Biochemist: Which surface does this 92-residue minibinder cover on its target, an ester cyclase from Chloroflexota?

Target: MSNQQYKTIVRRVNEEAFSADGDLSVIDEFVAADLVDHTAPPHLQHGNASLKELALIWRRAFPDLKVTVHDIVAEDDLVVIAWSGGGTHLGELMGIPPTGKSGWMSGITFNRMQDGRIVERWGNNDQVGLFIQLGLMPAPAAG

Starting binder: GRGNAYNFLLPLFKNYFQQSGDPLDPDSKREFIELLAKIVEAVNKGEPVDREDFERFREIADEFLRKDPDMRAQYGDILDYFLAYAERYVPR

Co-folded model of the target and the binder:
């Protein structure tokens, strides 16, 4: 499978799963049943069903959620995306009651591919920046 | 600051600890939540944070982040940001 095909798969999965109007069935098609997702809370780190639940958690918290992949690179079995995503915080998120505020965050996610499916995910995102925008945390003091 | 800043930390970490599979000591989890509640309350009231409470909380937080790579990955930045903020309320 070509690097371009891997890039297309990874873009589709991440934009469709984590946008409120996206098609979650891409997870069944392009994410391994034995996925390991290091970006997720511990109880959601195994299997493509867990990735669906993670997506639903974010969609319920942000009913207008939109994720956009800005940059994508691939080499061998590894596809790396730079993305941003956000919306309006209208539902519970990881125990946090809705704030009613809008926010966005950026992130970088590594995706390992096997046989046309994502088998492993890891990366980082700017949760602090998001939580500041949602009014949950104050911005840093000047100085 | 006064207000409701950082109030979200209590439900956040309670939710995290309700998820099974972490390597953290149950007594330490209870102490973490108790100290977190005290520190958040003091910060939100604009009152001094007790030095012993802060140092004990930081000690537990540092241990948790060393023992639990998933907590480090999920919430380490938020916890580090809070610790830096709360330290400003500890008397010199």
């Amino acid at each position: 499978m070509s690097n371009q095909q891997y890039k297309t798969i990874v873009r589709r999965v991440n934009e469709e799963a984590f946008s409120a109007d996206g098609d979650l069935s891409v997870i069944d098609e392009f994410v391994a049943a034995d996925l390991v997702d290091h970006t997720a809370p511990p109880h959601l780190q195994h299997g493509n069903a867990s990735l669906k639940e993670l997506a639903l958690i974010w969609r319920r918290a942000f009913p207008d959620l939109k994720v956009t992949v800005h940059d994508i690179v691939a080499e061998d079995d590894l596809v790396v995306i730079a993305w941003s995503g956000g919306g309006t915080h209208l539902g519970e998120l990881m125990g946090i009651p809705p704030t009613g505020k809008s926010g966005w965050m950026s992130g970088i996610t590594f995706n390992r591919m096997q046989d046309g499916r994502i088998v492993e995910r890891w990366g980082n995102n700017d949760q602090v920046g998001l939580f500041i925008q949602l009014g949950l945390m104050p911005a840093p003091a000047a100085g | 600051g006064r207000g409701n800043a950082y109030n979200f930390l209590l439900p956040l970490f309670k939710n995290y600890f309700q998820q099974s599979g972490d390597p953290l000591d149950p007594d330490s989890k209870r102490e973490f939540i108790e100290l977190l509640a005290k520190i958040v309350e003091a910060v939100n009231k604009g009152e001094p944070v007790d030095r012993e409470d802060f140092e004990r909380f930081r000690e537990i937080a540092d241990e948790f982040l060393r023992k639990d790579p998933d907590m480090r990955a999920q919430y380490g930045d938020i916890l580090d940001y809070f610790l830096a903020y709360a330290e400003r309320y500890v008397p010199r």

Structural biologist: It covers the target's loops around P42, M94 and M137, and the helix bearing F131, using its own helices 1 and 4 and an N-terminal loop. All structures and binding outcomes here are computed, and none is measured. Each design is built on, and compared with, the best so far, called the reference.

Biochemist: Take F to Y at position 8, in binder helix 1. F8 rests against the target's I96, F131, L136 and M137. Is affinity likely to rise or fall?

Structural biologist: It is predicted to fall sharply, with no reliable bound arrangement. The added hydroxyl probably finds no partner among those hydrophobic side chains.

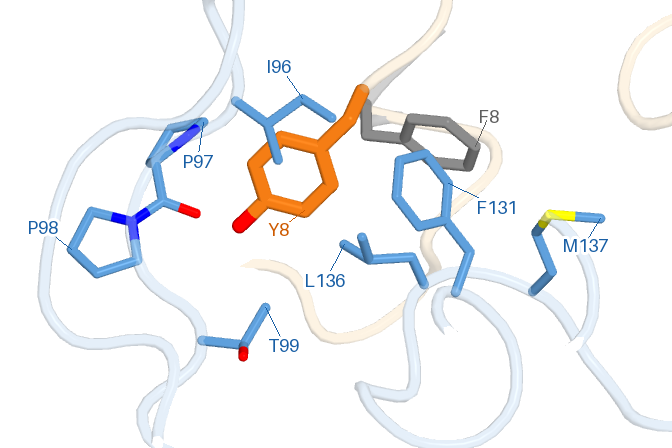
F to Y at position 8, overlaid near I96, F131, L136 and M137, with the old side chain gray, the new orange and target residues blue. Only one of the repeated predictions is pictured each time, with dashes for its possible hydrogen bonds; the text counts only contacts that most of the models share.

Biochemist: True or false: I to R at position 78 costs binding. In helix 4, I78 touches the target's Q127, F131 and M137.

Structural biologist: True, a large predicted loss, and the binder cannot be placed confidently. Burying a charge against F131 and M137 is presumably expensive.

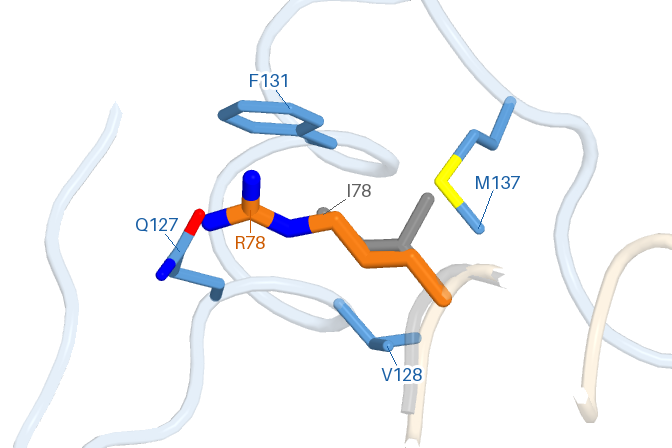
I to R at position 78, overlaid near target Q127, F131 and M137.

Biochemist: Which way do Y to K at position 81 and R to I at position 88 together push binding? Y81 contacts the target's V128, M137 and P140 and hydrogen-bonds to P138's backbone; R88 grazes A141.

Structural biologist: Steeply downward, in a prediction with no dependable pose. I suspect the loss of the well-connected tyrosine, but the swaps aren't separated.

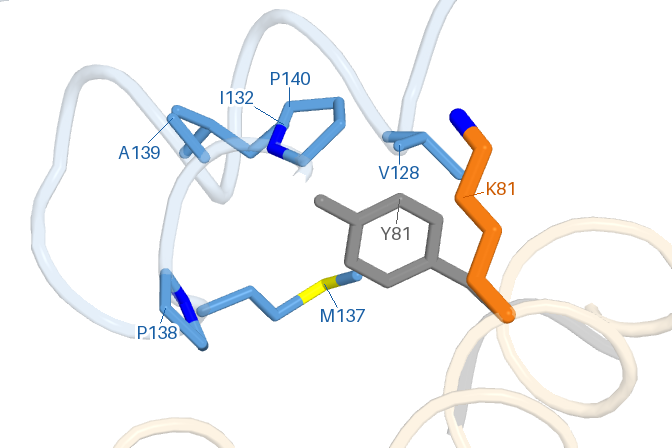
Y to K at position 81, overlaid near target V128, M137, P138 and P140.

Biochemist: Should L to Y at position 12 enhance or reduce affinity? L12, in helix 1, leans on the target's I96.

Structural biologist: It is expected to reduce it greatly, and no convincing complex emerges. The ring may be too bulky here.

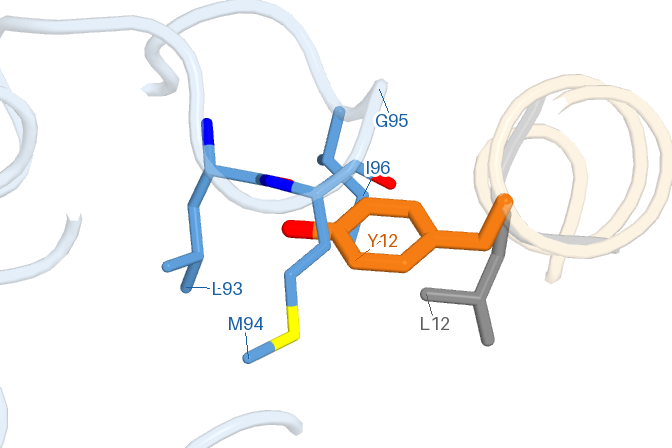
L to Y at position 12, overlaid near target M94, G95 and I96.

Biochemist: How does L to K at position 12, at that same I96 contact, affect the bound state?

Structural biologist: The modelled complex is severely destabilised, its geometry again uncertain. Lysine is slimmer than tyrosine, but its charge probably suits this greasy spot poorly.

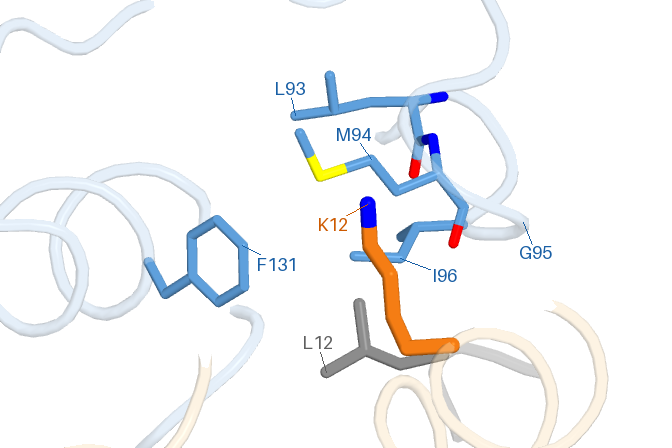
L to K at position 12, overlaid near target M94, I96 and F131.

Biochemist: Claim: A to F at position 5 makes a better binder. A5, in the binder's loop, only brushes the target's L136 and P138. Agree?

Structural biologist: Agreed, it is predicted to bind better and becomes the reference. F5 lies against the target's G135, M137 and P138, plausibly covering nonpolar surface that alanine can't reach.

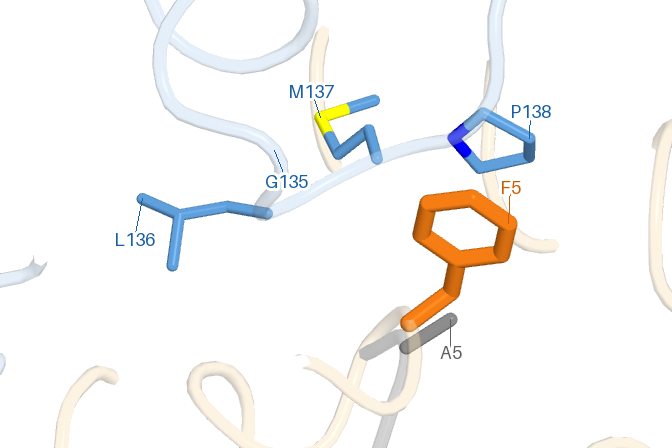
A to F at position 5, beside target G135, M137 and P138.

Biochemist: Assess D to E at position 70 with Y to W at position 85, both in helix 4. D70 touches the target's P42 and hydrogen-bonds to Q45; Y85 sits on P138.

Structural biologist: The pair is likely to lose much affinity, and yields no trustworthy pose. Both swaps keep similar chemistry but add size, so either might spoil a close fit.

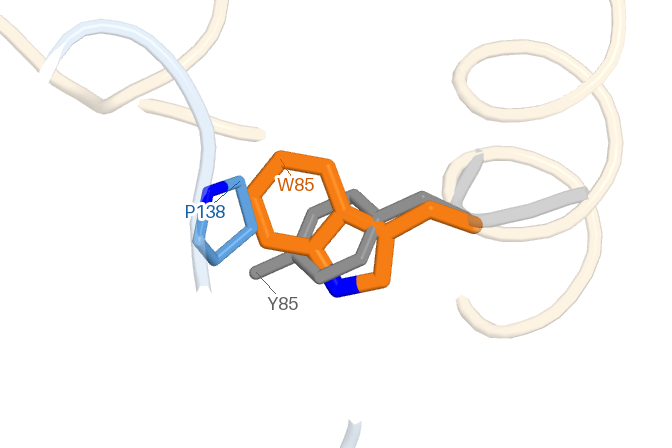
Y to W at position 85, overlaid near target P138.

Biochemist: True or false: H to replace F at position 8, amid the target's I96, F131, L136 and M137, costs binding.

Structural biologist: True, heavily, by prediction. The binder shifts, H8 merely skims the target's V128, and binder Q19 and Q74 lose their links to H43 and P41. As with tyrosine, a more polar ring seems unwelcome.

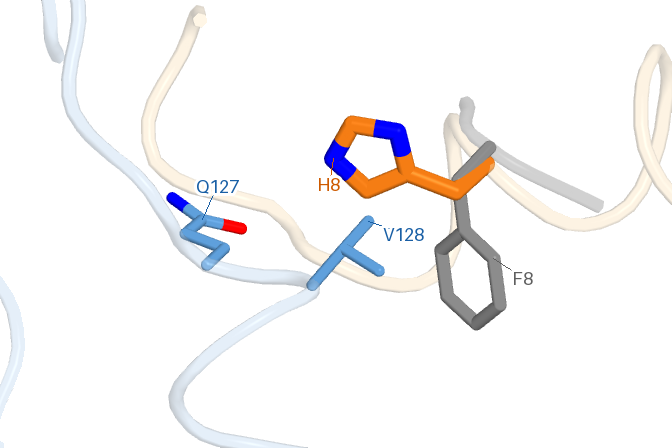
F to H at position 8, with the old binder overlaid, near target Q127 and V128.

Biochemist: In which direction does N to D at position 15 move binding? N15, in helix 1, meets the target's M94 and G95.

Structural biologist: Far downward in the prediction. The binder sits differently, and D15 has no lasting target contact. Size hardly changes, so the negative charge is the likely problem.

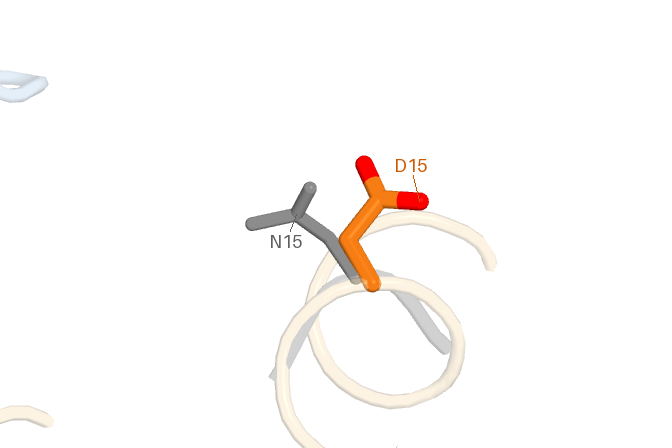
N to D at position 15, with the old binder overlaid and no target residues drawn.

Biochemist: Is Y to H at position 6 enhancing or reducing? This loop tyrosine contacts the target's M137 and P138, with a backbone-to-backbone hydrogen bond to L136.

Structural biologist: Expected to be strongly reducing. H6 keeps that bond but rests on L136 instead, while binder F5 loses G135 and L12 loses I96. The backbone bond apparently needs support from a larger, less polar ring.

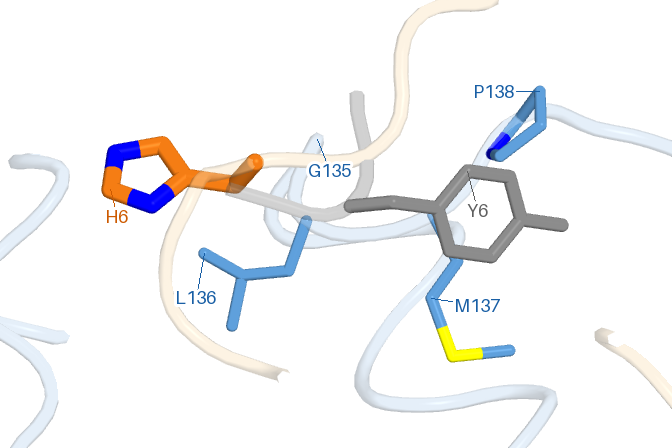
Y to H at position 6, beside target L136, M137 and P138.

Biochemist: How would you characterise R to K at position 88, where helix 4 just reaches the target's A141?

Structural biologist: The computed bound state is essentially unaltered, so the reference stays. K88 makes no persistent contact, suggesting that the arginine's light touch matters little.

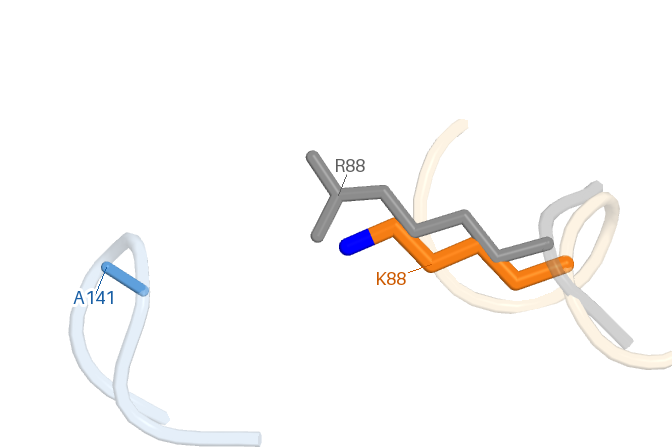
R to K at position 88, near target A141.

Biochemist: Claim: L to V at position 12, against the target's I96, beats the reference. Agree?

Structural biologist: I disagree; predicted binding is worse, though less drastically than with tyrosine or lysine. V12 still touches I96, but binder Q19 no longer nestles against H43. Leucine's length seems to matter alongside its hydrophobicity.

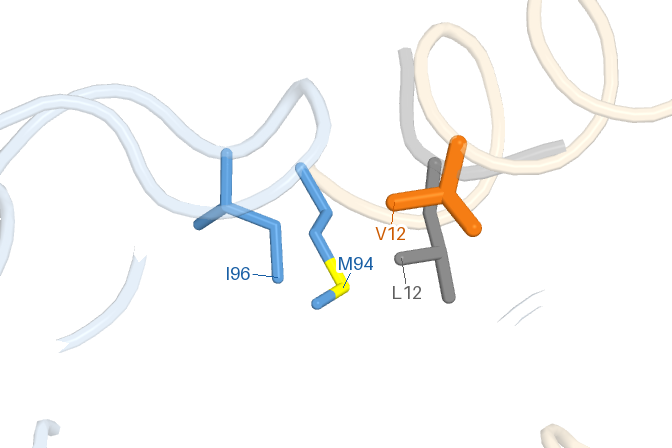
L to V at position 12, beside target M94 and I96.

Biochemist: Would Q to H at position 19 gain or lose affinity? Q19, in helix 1, touches and hydrogen-bonds to the target's H43.

Structural biologist: It is predicted to gain, making this the reference. H19 contacts H43 without the hydrogen bond, and binder S20 now meets P42. Closer packing along this loop may outweigh the lost bond.

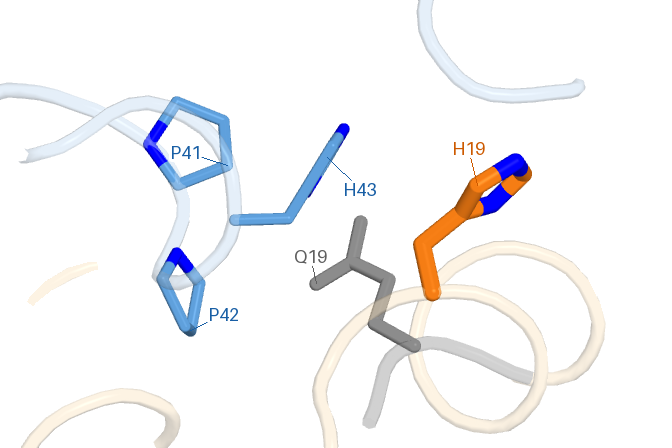
Q to H at position 19, beside target P41, P42 and H43.

Biochemist: True or false: D to N at position 70 costs binding, given that D70 contacts the target's P42 and hydrogen-bonds to Q45.

Structural biologist: False; predicted binding holds about level, and D70 stays in the reference. N70 preserves both interactions, so the charge appears dispensable.

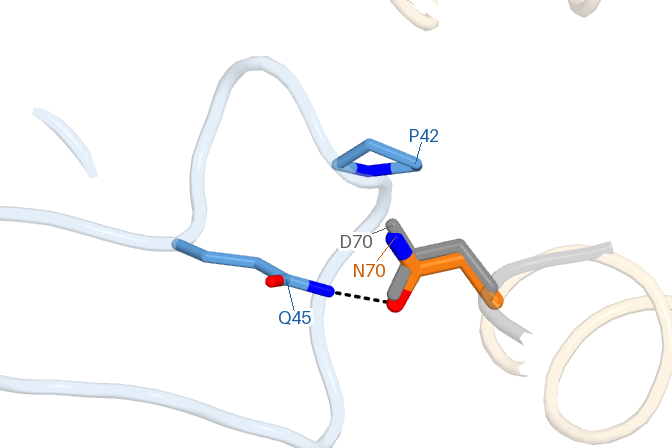
D to N at position 70, beside target P42 and Q45.

Biochemist: Where do Y to F at position 6 and N to Y at position 15 take binding? Y6 engages the target's L136, M137 and P138; N15 touches M94 and G95.

Structural biologist: Upward, as modelled, and both enter the reference. F6 and Y15 keep the same partners, including the L136 backbone bond. More nonpolar surface at either site could help, but neither swap can be credited alone.

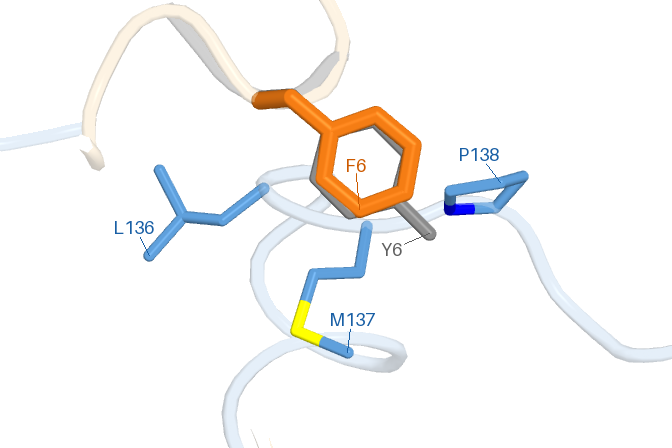
Y to F at position 6, beside target L136, M137 and P138.

Biochemist: Should Y to A at position 15 with Y to A at position 85 enhance or reduce affinity? Y15 covers the target's M94 and G95, and Y85 covers P138.

Structural biologist: A large reduction is expected. Neither alanine holds a contact, the binder moves, and its S20, D70 and Q74 lose links to P42, Q45 and T39. The rings probably brace the interface, though their separate shares are unknown.

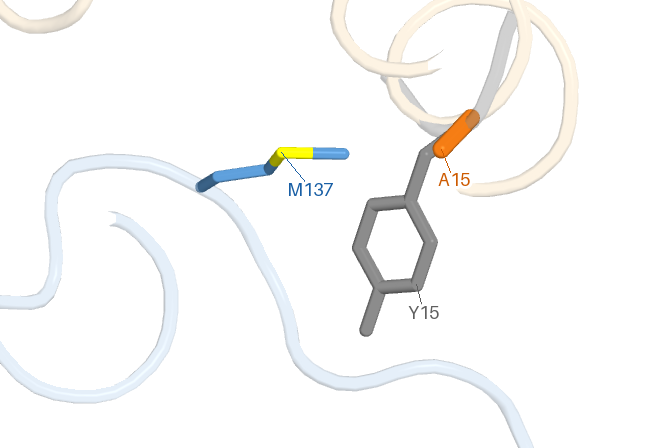
Y to A at position 15, with the old binder overlaid, near target M137.

Biochemist: What do N to K at position 4 and Q to M at position 74 do to the bound state? Loop residue N4 has no regular partner; Q74, in helix 4, touches the target's P41 and hydrogen-bonds to the T39 and A40 backbone.

Structural biologist: It is computed to be about as stable, so neither is kept. K4 grazes G135 and L136. M74 retains P41 and trades the old bonds for a backbone hydrogen bond with Q127, which may compensate.

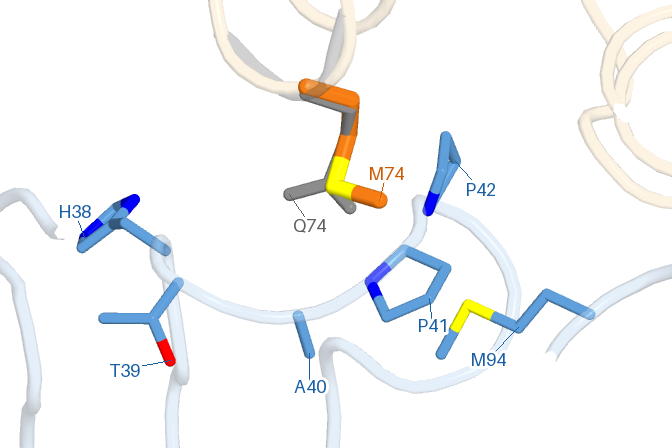
Q to M at position 74, beside target T39, A40 and P41.

Biochemist: Claim: Q to K at position 74, at that T39, A40 and P41 site, improves on the reference. Agree?

Structural biologist: No, it is predicted to bind far worse. The binder is displaced, and K74 finds no stable partner. Since methionine is tolerated in the paired design, charge seems a likelier cause than lost hydrogen bonds.

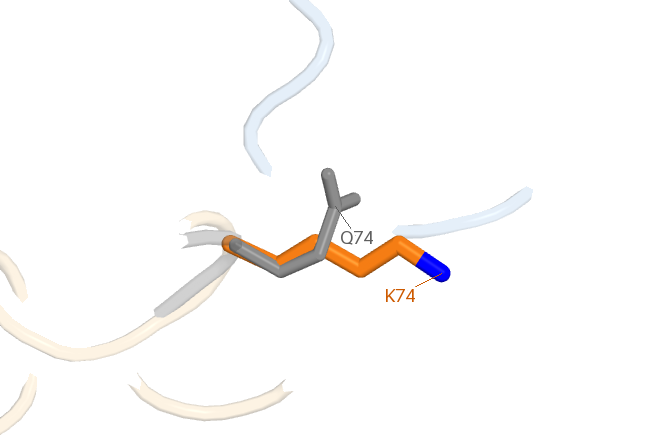
Q to K at position 74, with the old binder overlaid and no target residues drawn.

Biochemist: Which design comes out best?

Structural biologist: The one carrying F5, F6, Y15 and H19. It is predicted to bind far better than the start, with a confidently modelled interface.

Final binder: GRGNFFNFLLPLFKYYFQHSGDPLDPDSKREFIELLAKIVEAVNKGEPVDREDFERFREIADEFLRKDPDMRAQYGDILDYFLAYAERYVPR

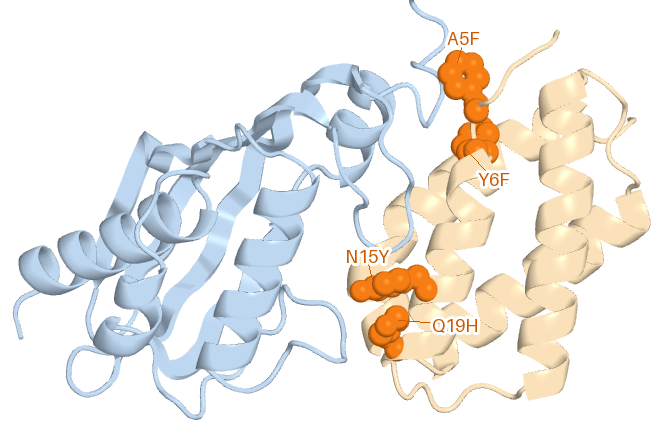
The final complex, with the target pale blue, the binder pale orange and changed side chains as orange spheres.

Biochemist: So what does this target want?

Structural biologist: The predictions favor binder F8, L12 and I78 as a hydrophobic centre against the target's I96, F131 and M137. Around it they favor aromatic rings: F5 and F6 along L136 to P138, Y15 over M94 and G95, and Y81 and Y85 near P138, although those last two are only changed in pairs. The target's T39 to Q45 loop suits histidine at binder position 19, aspartate or asparagine at 70, and a neutral glutamine or perhaps methionine at 74. They disfavor charge at 12, 15, 74 and 78, more polar rings at 8, histidine at 6, and a bulkier or shorter replacement for L12.